# Binder edits at the surface of a DUF2846 protein

The binder covered a patch of strands and loops on a DUF2846 domain-containing protein from a Gemmatimonadaceae bacterium. The strands carried charged side chains, while the adjoining loops mixed nonpolar and polar ones. All structures and rankings here came from prediction, and no affinity was measured.

Target sequence: MSPRSLGAALVTAALLVTGCGPHRGPASSQYAFVVFTNESLNQADVYAFGTAGDRVRLGTVFGAHTDTLRLDLRTISGSGTLSVRARIIATGRTPGTGQVLVHPGDYLRVTLPSSENMLTALVAQRPDST

Starting binder sequence: SSKEAAEEIERDLKYLQKKLDYIERRDPSLAADVEKLRKKLRKLEREFERAKRRSGGGVSEEDAERLQKQIRELNKEANKLQQKIKQ

Predicted starting complex, target first:
């Protein structure tokens, strides 16, 4: 799960080295994790949208990188029902997922394909080893 | 909003700087090409600062549209250069 360290946003320090994302103790009990794989060349700003239309910025994922972005479920409406959208640098495109339900500790695996025209998403409780 | 647009532009400009730094680190033979793009980025940064001063810290819709178009073009050039790292 290591993006190229040069292009990764500075903010993935919480991923550490433990291998399993949500097992960093009690602080993660209110968090879900978006594992965003950016297969395009363009940077993507990644947002989570709640059911009331509110949003929170999760972070920025460089082209050809995968980053794990932390979502504090308290910061958006919908009690874990959300969608993810990506603003692709200066293209005017904002592809997104449909609504998904996540619980604390869940991983939402989101991929921006090189076509940049939609996001795919799959909910998992914890990343498998491979 | 005009402040949200300014924040997006600021993130985009910072990203472009990081991309150019990355390209040069990965392939130092591209340093001259990278420097050409850095000059364009510095010009864009100055234009962004002027736009912010005109609008009290945010950017107008017209300035945002103009800056985003220039950012998009510079990003295309940077992507082409990034693809040369593997060539």
């Amino acid at each position: 799960m290591s993006p190229r360290s040069l292009g990764a946003a500075l903010v993935t320090a919480a991923l550490l080295v433990t291998g399993c994302g949500p097992h960093r103790g009690p602080a993660s009990s209110q968090y879900a994790f978006v594992v965003f794989t950016n297969e395009s060349l363009n940077q993507a700003d990644v947002y989570a949208f709640g059911t009331a239309g509110d949003r929170v910025r999760l972070g920025t994922v460089f082209g050809a990188h995968t980053d794990t972005l932390r979502l504090d479920l308290r910061t958006i409406s919908g009690s874990g029902t959300l969608s993810v959208r990506a603003r692709i640098i200066a293209t005017g495109r904002t592809p997104g997922t449909g609504q998904v339900l996540v619980h604390p500790g869940d991983y939402l695996r989101v991929t921006l394909p090189s076509s940049e025209n939609m996001l795919t998403a799959l909910v998992a409780q914890r990343p498998d080893s491979t | 909003s005009s402040k949200e647009a300014a924040e997006e532009i600021e993130r985009d400009l910072k990203y472009l700087q990081k991309k150019l730094d990355y390209i040069e680190r990965r392939d130092p033979s591209l340093a001259a090409d990278v420097e050409k793009l850095r000059k364009k980025l510095r010009k864009l940064e100055r234009e962004f600062e002027r736009a912010k001063r005109r609008s009290g810290g945010g950017v107008s819709e017209e300035d945002a549209e103009r800056l985003q178009k220039q950012i998009r073009e510079l990003n295309k050039e940077a992507n082409k250069l990034q693809q040369k790292i593997k060539q």

The 87-residue minibinder met this surface with helices 1 and 3. Each mutant was made from the running best, initially the starting design, and compared with it. Edited residues always belong to the binder, and their partners to the target.

## The charged strands and neighbouring loops

The first mutant combined Glu4→Trp, Asp12→Ile, Arg72→Ile and Asn75→Gln. Glu4 had formed a salt bridge with target Arg55, and Asp12 with Arg87. Arg72 had hydrogen-bonded to the target's Ala90 backbone, and Asn75 to Asn42. The mutant ranked worse and could not be placed reliably on the target, perhaps because it gave up charge pairing.

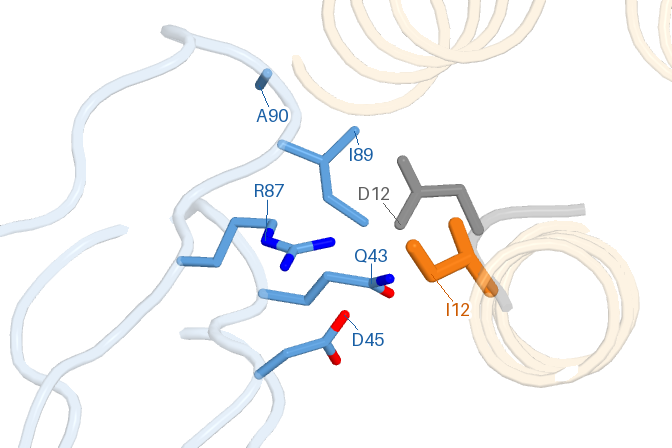
Asp12→Ile near target Asp45, Arg87 and Ile89, with the old side chain gray, the new one orange and target residues blue. In every panel, a dashed line is a polar contact in that particular model; the text follows the consensus of the predictions, so the two can differ.

Glu8→His, Arg11→Lys, Tyr22→Gln and Arg25→Ser came next. Glu8 had paired with target Arg87, and Arg11 with Asp45 while hydrogen-bonding to Tyr47; the other two lacked stable contacts. This combination underperformed in silico and left the pose uncertain. Histidine, usually uncharged, was probably a poor substitute opposite Arg87.

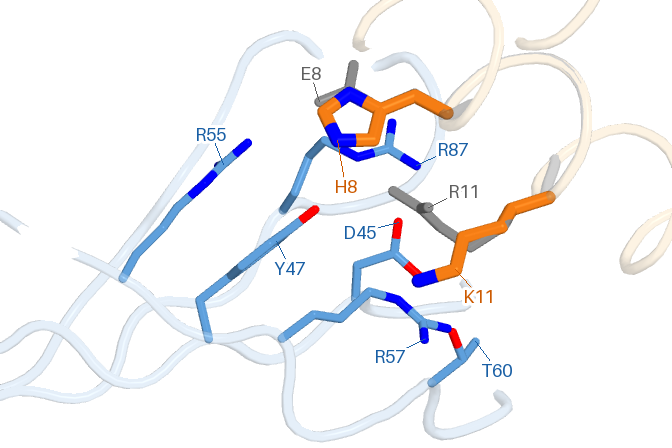
Arg11→Lys and Glu8→His, overlaid on the earlier pose, near target Asp45, Tyr47 and Arg87.

Asp12→Leu was paired with Arg25→His. Asp12 had bridged to target Arg87 and rested on Ile89, close to the like-charged Asp45, whereas Arg25 had no lasting partner. The pair was predicted to weaken binding, with no dependable pose. This suggested that the salt bridge was worth more than an added nonpolar side chain.

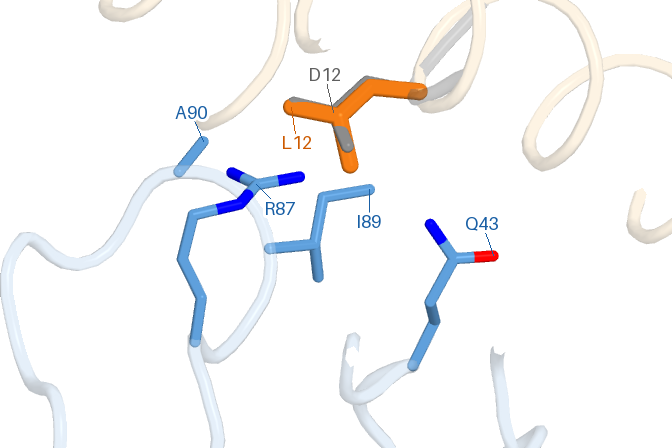
Asp12→Leu, overlaid on the earlier pose, near target Arg87 and Ile89.

Glu8→Asn and Tyr15→Asn replaced another partner of target Arg87 and a ring that had lain against Gln43, Phe62 and Ile89. The mutant was expected to be a weaker binder, and its placement was unresolved. Lost charge or lost packing could have been responsible.

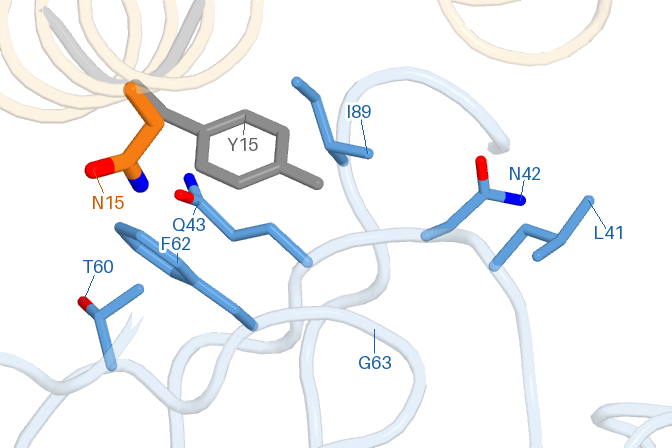
Tyr15→Asn, overlaid on the earlier pose, near target Gln43, Phe62 and Ile89.

Another mutant carried Arg11→Lys, Asp12→Lys, Tyr22→Phe and Arg72→Gln. The original residues had engaged target Asp45, Arg87 and Ala90 from positions 11, 12 and 72, respectively, while Tyr22 had no regular contact. It ranked worse, without a trustworthy pose. Lysine at 12 may have turned attraction to Arg87 into repulsion.

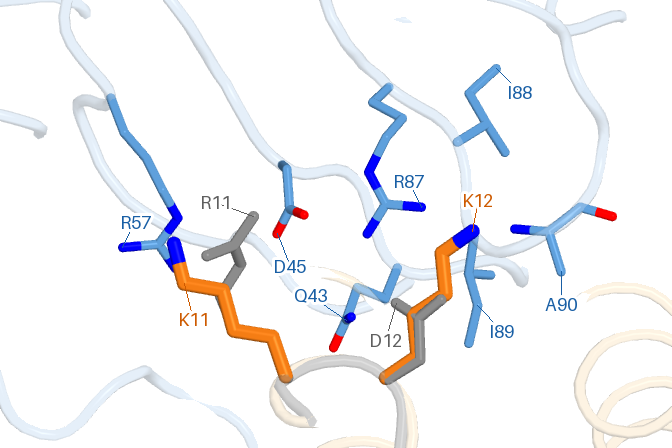
Arg11→Lys and Asp12→Lys, overlaid on the earlier pose, near target Asp45, Arg57 and Arg87.

Arg11→Val and Gln82→Gly altered the partner of target Asp45 and Tyr47, along with a residue lacking persistent contacts. The edits were predicted to be deleterious, and docking was uncertain. Valine offered this polar patch no side-chain bonds, and both replacements tend to destabilize helices.

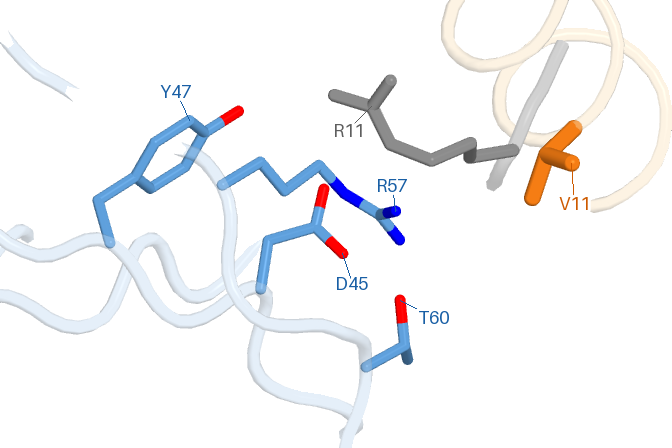
Arg11→Val near target Asp45, Tyr47 and Arg57.

Leu16→Asn, Lys19→Gly, Ile71→Val and Asn79→His all faced the loops. Leu16 and Ile71 had rested on target Ile89, Lys19 had grazed Leu41, and Asn79 had hydrogen-bonded to Asn42. The mutant underperformed in silico and had no well-defined pose. Reduced nonpolar cover of Ile89 was one plausible cause.

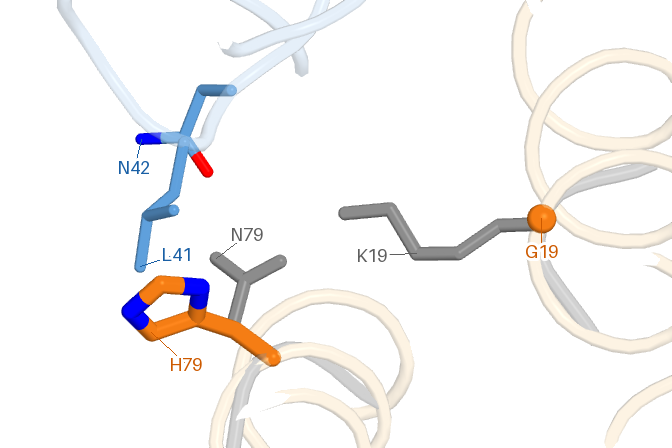
Asn79→His and Lys19→Gly, overlaid on the earlier pose, near target Leu41 and Asn42.

Arg11→Leu, Asp12→Gly, Arg25→Thr and Ile71→Thr were tested together. Arg11 and Asp12 had formed salt bridges with target Asp45 and Arg87, Ile71 had touched Ile89, and Arg25 had no stable partner. Weaker binding was predicted, with an unreliable pose. Lost polar bonds and a glycine within helix 1 may both have contributed.

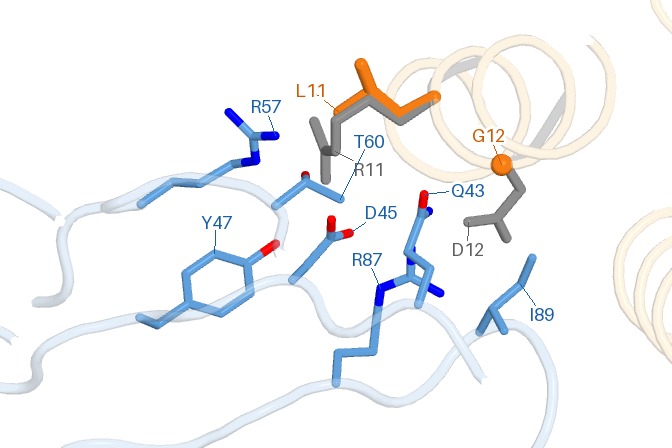
Arg11→Leu and Asp12→Gly, overlaid on the earlier pose, near target Asp45, Tyr47 and Arg87.

The next edits were Arg25→Gly, Gln68→Trp, Arg72→Leu and Asn75→Asp. Arg25 had lacked a regular partner, Gln68 had brushed target Ala90, Arg72 had lain on Ala90 and Thr91, and Asn75 had bonded to Asn42. The mutant ranked worse and could not be positioned with confidence. Helix 3 may have lost its fit against the loops.

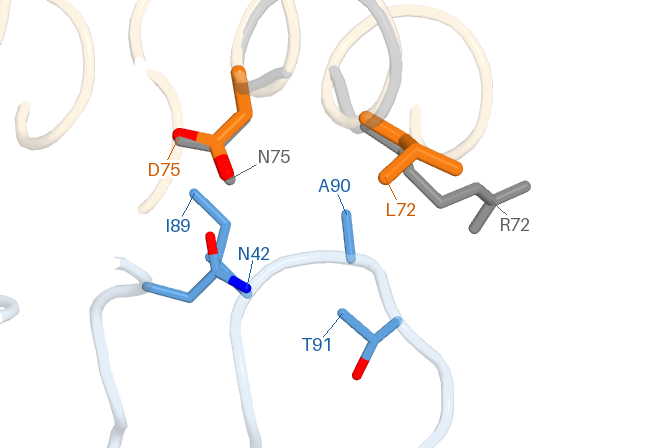
Arg72→Leu and Asn75→Asp, overlaid on the earlier pose, near target Asn42, Ala90 and Thr91.

Glu8→Asn, Asp12→Tyr, Tyr15→Asn and Arg72→Gln replaced both acids facing target Arg87, the ring on Phe62 and the arginine on Ala90. The set was predicted to be deleterious and gave no settled pose. Leaving Arg87 without an acidic partner was a likely cost.

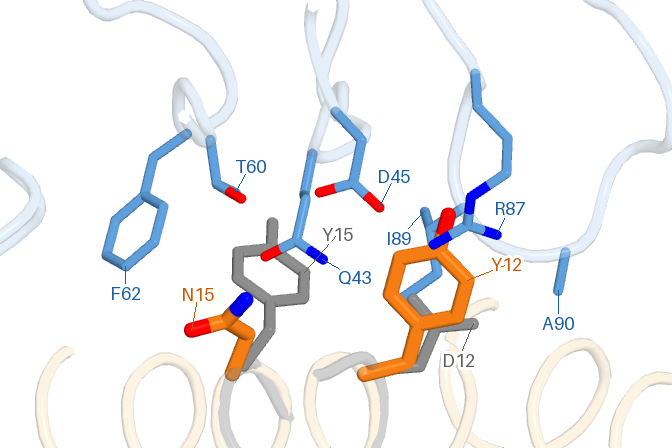
Asp12→Tyr and Tyr15→Asn, overlaid on the earlier pose, near target Gln43, Phe62 and Arg87.

## The surface around target Gln43 and Phe62

Tyr15→Ala, Lys18→Leu, Lys19→Leu and Arg54→Lys formed the next mutant. Tyr15 had packed against target Gln43, Phe62 and Ile89 and hydrogen-bonded to the Gln43 backbone. Lys18 had only skimmed Phe62, and Lys19 Leu41; Arg54, on helix 2, had no stable contact. The mutant outperformed the running best in silico by a wide margin, and all four edits were carried forward.

Both leucines now packed against target Phe62, Leu19 also met Gln43, and the Ala15 backbone hydrogen-bonded to Gln43. Binder Tyr22 gained packing and a hydrogen bond with target His65. Binder Arg11 lost its bridge to Asp45 and came near Arg55, while Asn75 traded Asn42 for Gln43. Removing the bulky ring may have let helix 1 settle with its leucines on Phe62, although no edit was tested alone.

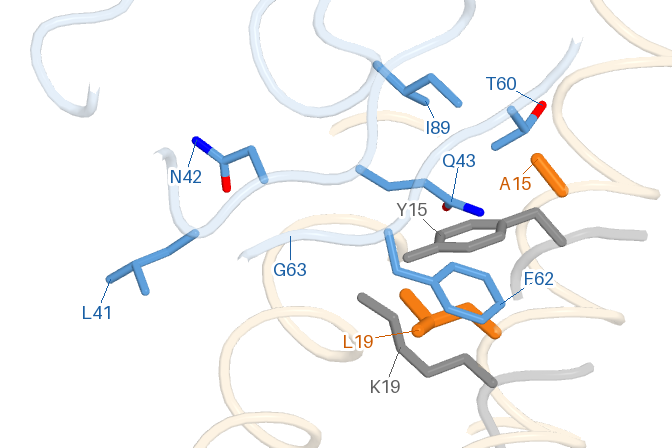
Tyr15→Ala and Lys19→Leu near target Leu41, Gln43 and Phe62.

Ala15→Leu and Asn75→Trp enlarged two residues that had hydrogen-bonded to target Gln43; Asn75 had also touched Ile89 and Ala90. The pair was predicted to weaken binding greatly, and no credible pose emerged. Crowding at either position could have disrupted the fit.

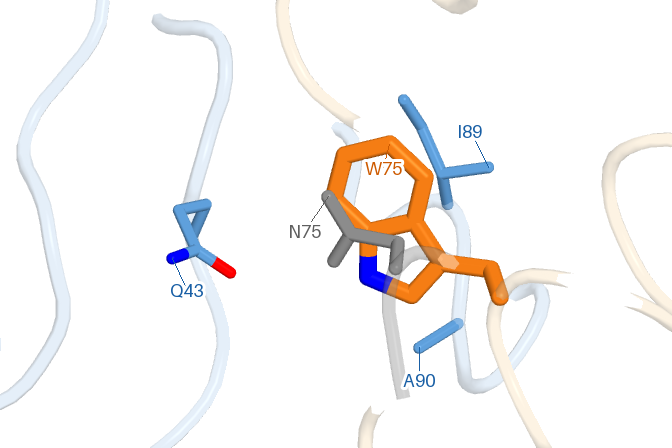
Asn75→Trp near target Gln43, Ile89 and Ala90.

Ala15→Val and Arg72→Phe changed the alanine beside target Gln43 and the arginine lying across Ala90 and Thr91. This mutant ranked far worse, with its placement in doubt. Branched valine may have fitted poorly in the helix, or a rigid ring poorly on the loop.

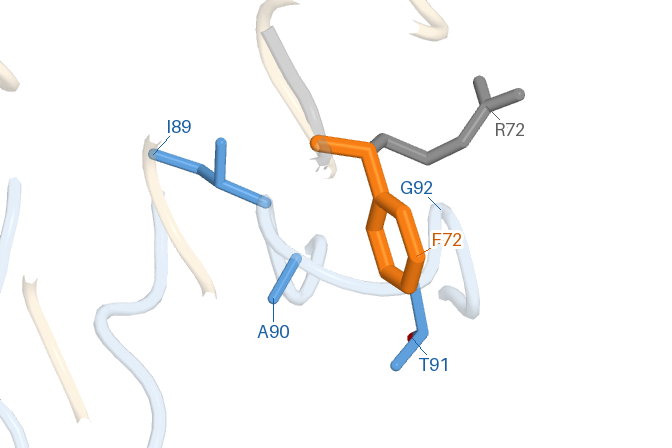
Arg72→Phe, overlaid on the earlier pose, near target Ala90 and Thr91.

## The loops facing helix 3

Asp12→Ala, Leu16→Gly, Asn75→Tyr and Asn79→Ser followed. Asp12 had paired with target Arg87, Leu16 had grazed Gln43, and both asparagines had hydrogen-bonded to Gln43, with Asn79 also bonding to Asn42. The mutant was expected to be a much weaker binder and lacked a reliable pose. Disruption of these polar bonds was a plausible cause.

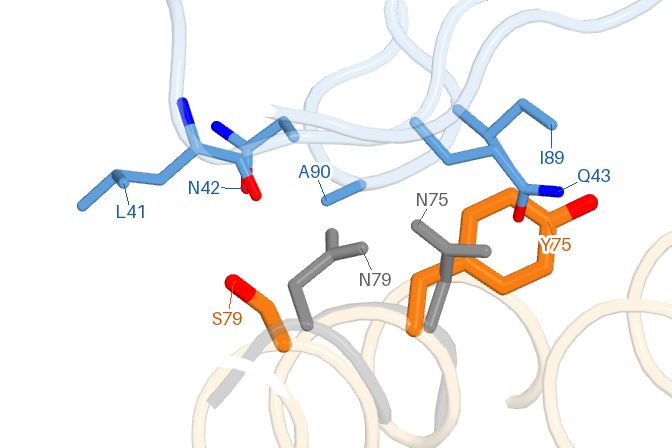
Asn75→Tyr and Asn79→Ser, overlaid on the earlier pose, near target Asn42, Gln43 and Ile89.

Lys14→Ser and Arg72→Ile replaced a residue without lasting contacts and the one covering target Ala90 and Thr91. The mutant underperformed badly in silico, and its pose was uncertain. Suspicion fell mainly on position 72, where arginine's long, flexible chain may have followed the loop better.

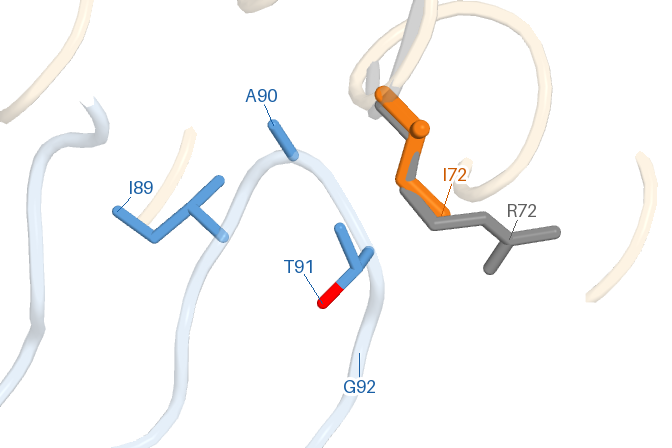
Arg72→Ile, overlaid on the earlier pose, near target Ala90 and Thr91.

The next mutant held Leu19→Glu, Tyr22→Leu, Arg72→Gln and Gln83→Arg. Leu19 and Tyr22 had covered target Phe62, with Tyr22 also bonding to His65; Arg72 had met Ala90 and Thr91, and Gln83 had met Leu41. The edits were predicted to be strongly deleterious and left docking unresolved. A charge beside Phe62 and loss of the tyrosine hydroxyl probably contributed.

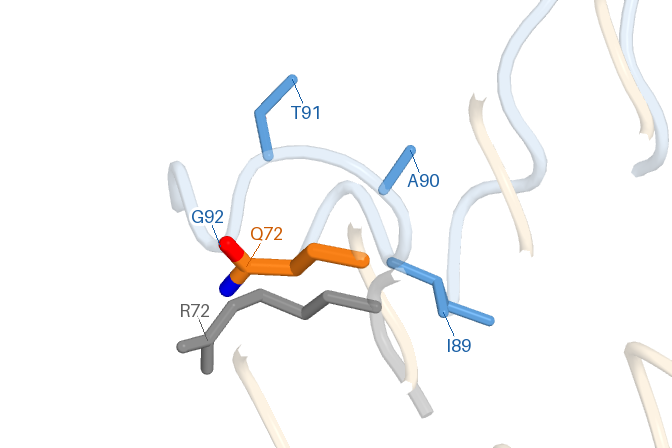
Arg72→Gln near target Ile89, Ala90 and Thr91.

Asp12→Tyr, Asn75→Met, Lys76→Ala and Asn79→Phe were then combined. Asp12 had bridged to target Arg87, the asparagines had bonded to the Asn42–Gln43 loop, and Lys76 had rested on Ala90. The mutant ranked much worse and had no dependable placement. Nonpolar bulk apparently could not replace the polar bonds.

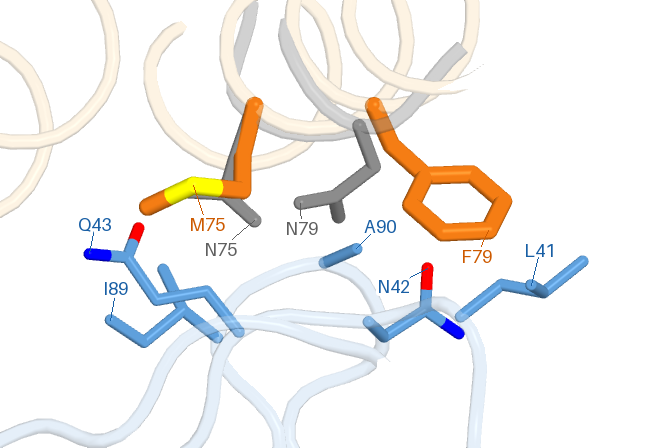
Asn79→Phe and Asn75→Met, overlaid on the earlier pose, near target Asn42, Gln43 and Ala90.

## The strands around target Arg55 and Arg57

Glu10→Lys, Arg11→Ser, Arg72→Tyr and Gln83→Ser were introduced together. Glu10 had no regular partner, and Arg11 had bonded to target Tyr47 near Arg55 and Arg57. Arg72 had touched Ala90 and Thr91, and Gln83 had touched Leu41. Far weaker binding was predicted, with no trustworthy pose. Losing an acid near a basic surface, or losing Arg72, could have been responsible.

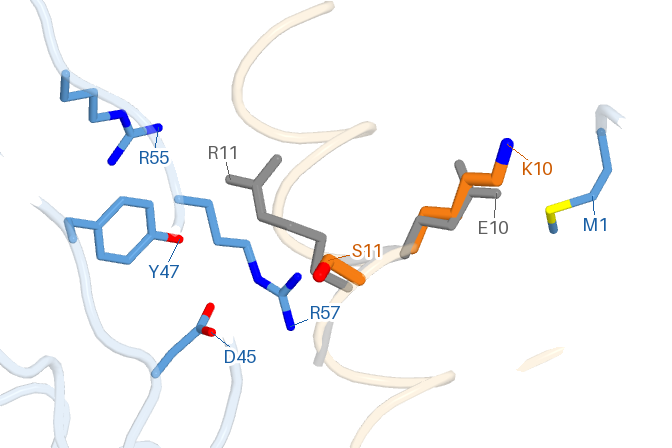
Arg11→Ser and Glu10→Lys, overlaid on the earlier pose, near target Tyr47, Arg55 and Arg57.

Arg11→Asp and Lys14→Asp reversed two charges on helix 1. Arg11 had bonded to target Tyr47 but lay close to the like-charged Arg55 and Arg57, while Lys14 had no persistent contact. The pair was predicted to strengthen binding and became the running best.

Asp11 kept the Tyr47 hydrogen bond, formed a salt bridge with target Arg55 and bonded to Arg57 through its own backbone. Asp14 formed a salt bridge with Arg57. Binder Glu7 also paired with Arg55, and Ala15 and Leu18 settled against target Thr60, while Gln83 left Leu41. Turning repulsion into attraction probably explained the gain, which could not be divided between the edits.

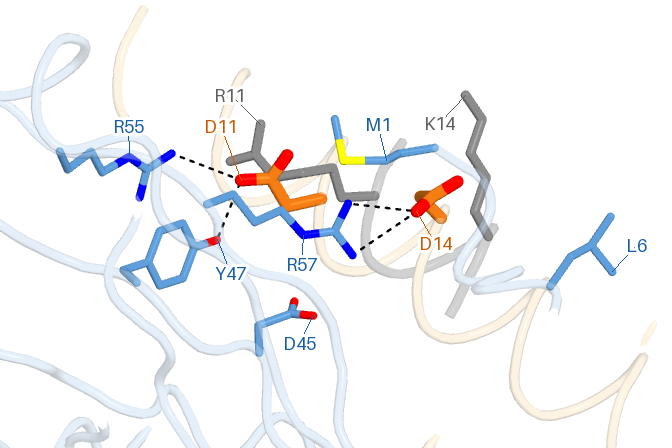
Arg11→Asp and Lys14→Asp near target Tyr47, Arg55 and Arg57.

## The interface as a whole

That last mutant was the best overall. It ranked far better than the start, had a confidently predicted interface, and carried Arg11→Asp, Lys14→Asp, Tyr15→Ala, Lys18→Leu, Lys19→Leu and Arg54→Lys.

Final binder sequence: SSKEAAEEIEDDLDALQLLLDYIERRDPSLAADVEKLRKKLRKLEREFERAKRKSGGGVSEEDAERLQKQIRELNKEANKLQQKIKQ

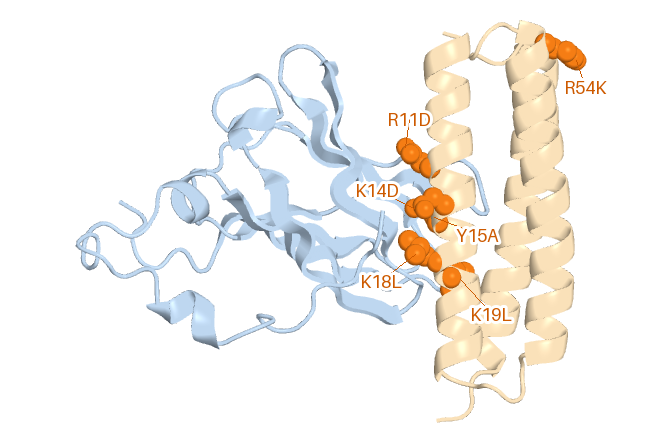
The final complex, with the target pale blue, the binder pale orange and side chains differing from the start as orange spheres.

The predictions favored an acidic face on helix 1: Glu7 and Asp11 opposite target Arg55, Asp14 opposite Arg57, and Glu8 and Asp12 opposite Arg87. Further along, they favored a small residue at 15, leucines at 18 and 19 on target Phe62, and Tyr22 against His65. On helix 3, they favored keeping the long Arg72 over target Ala90 and Thr91, and the amides of Asn75 and Asn79 at the Asn42–Gln43 loop.

Because edits came in groups, these preferences remained inferences. The predictions argued against positive charge facing the target's arginines, removal of the acids at 8 and 12, bulk at 15, 75 or 79, replacement of Arg72, and glycine within the contacting helices.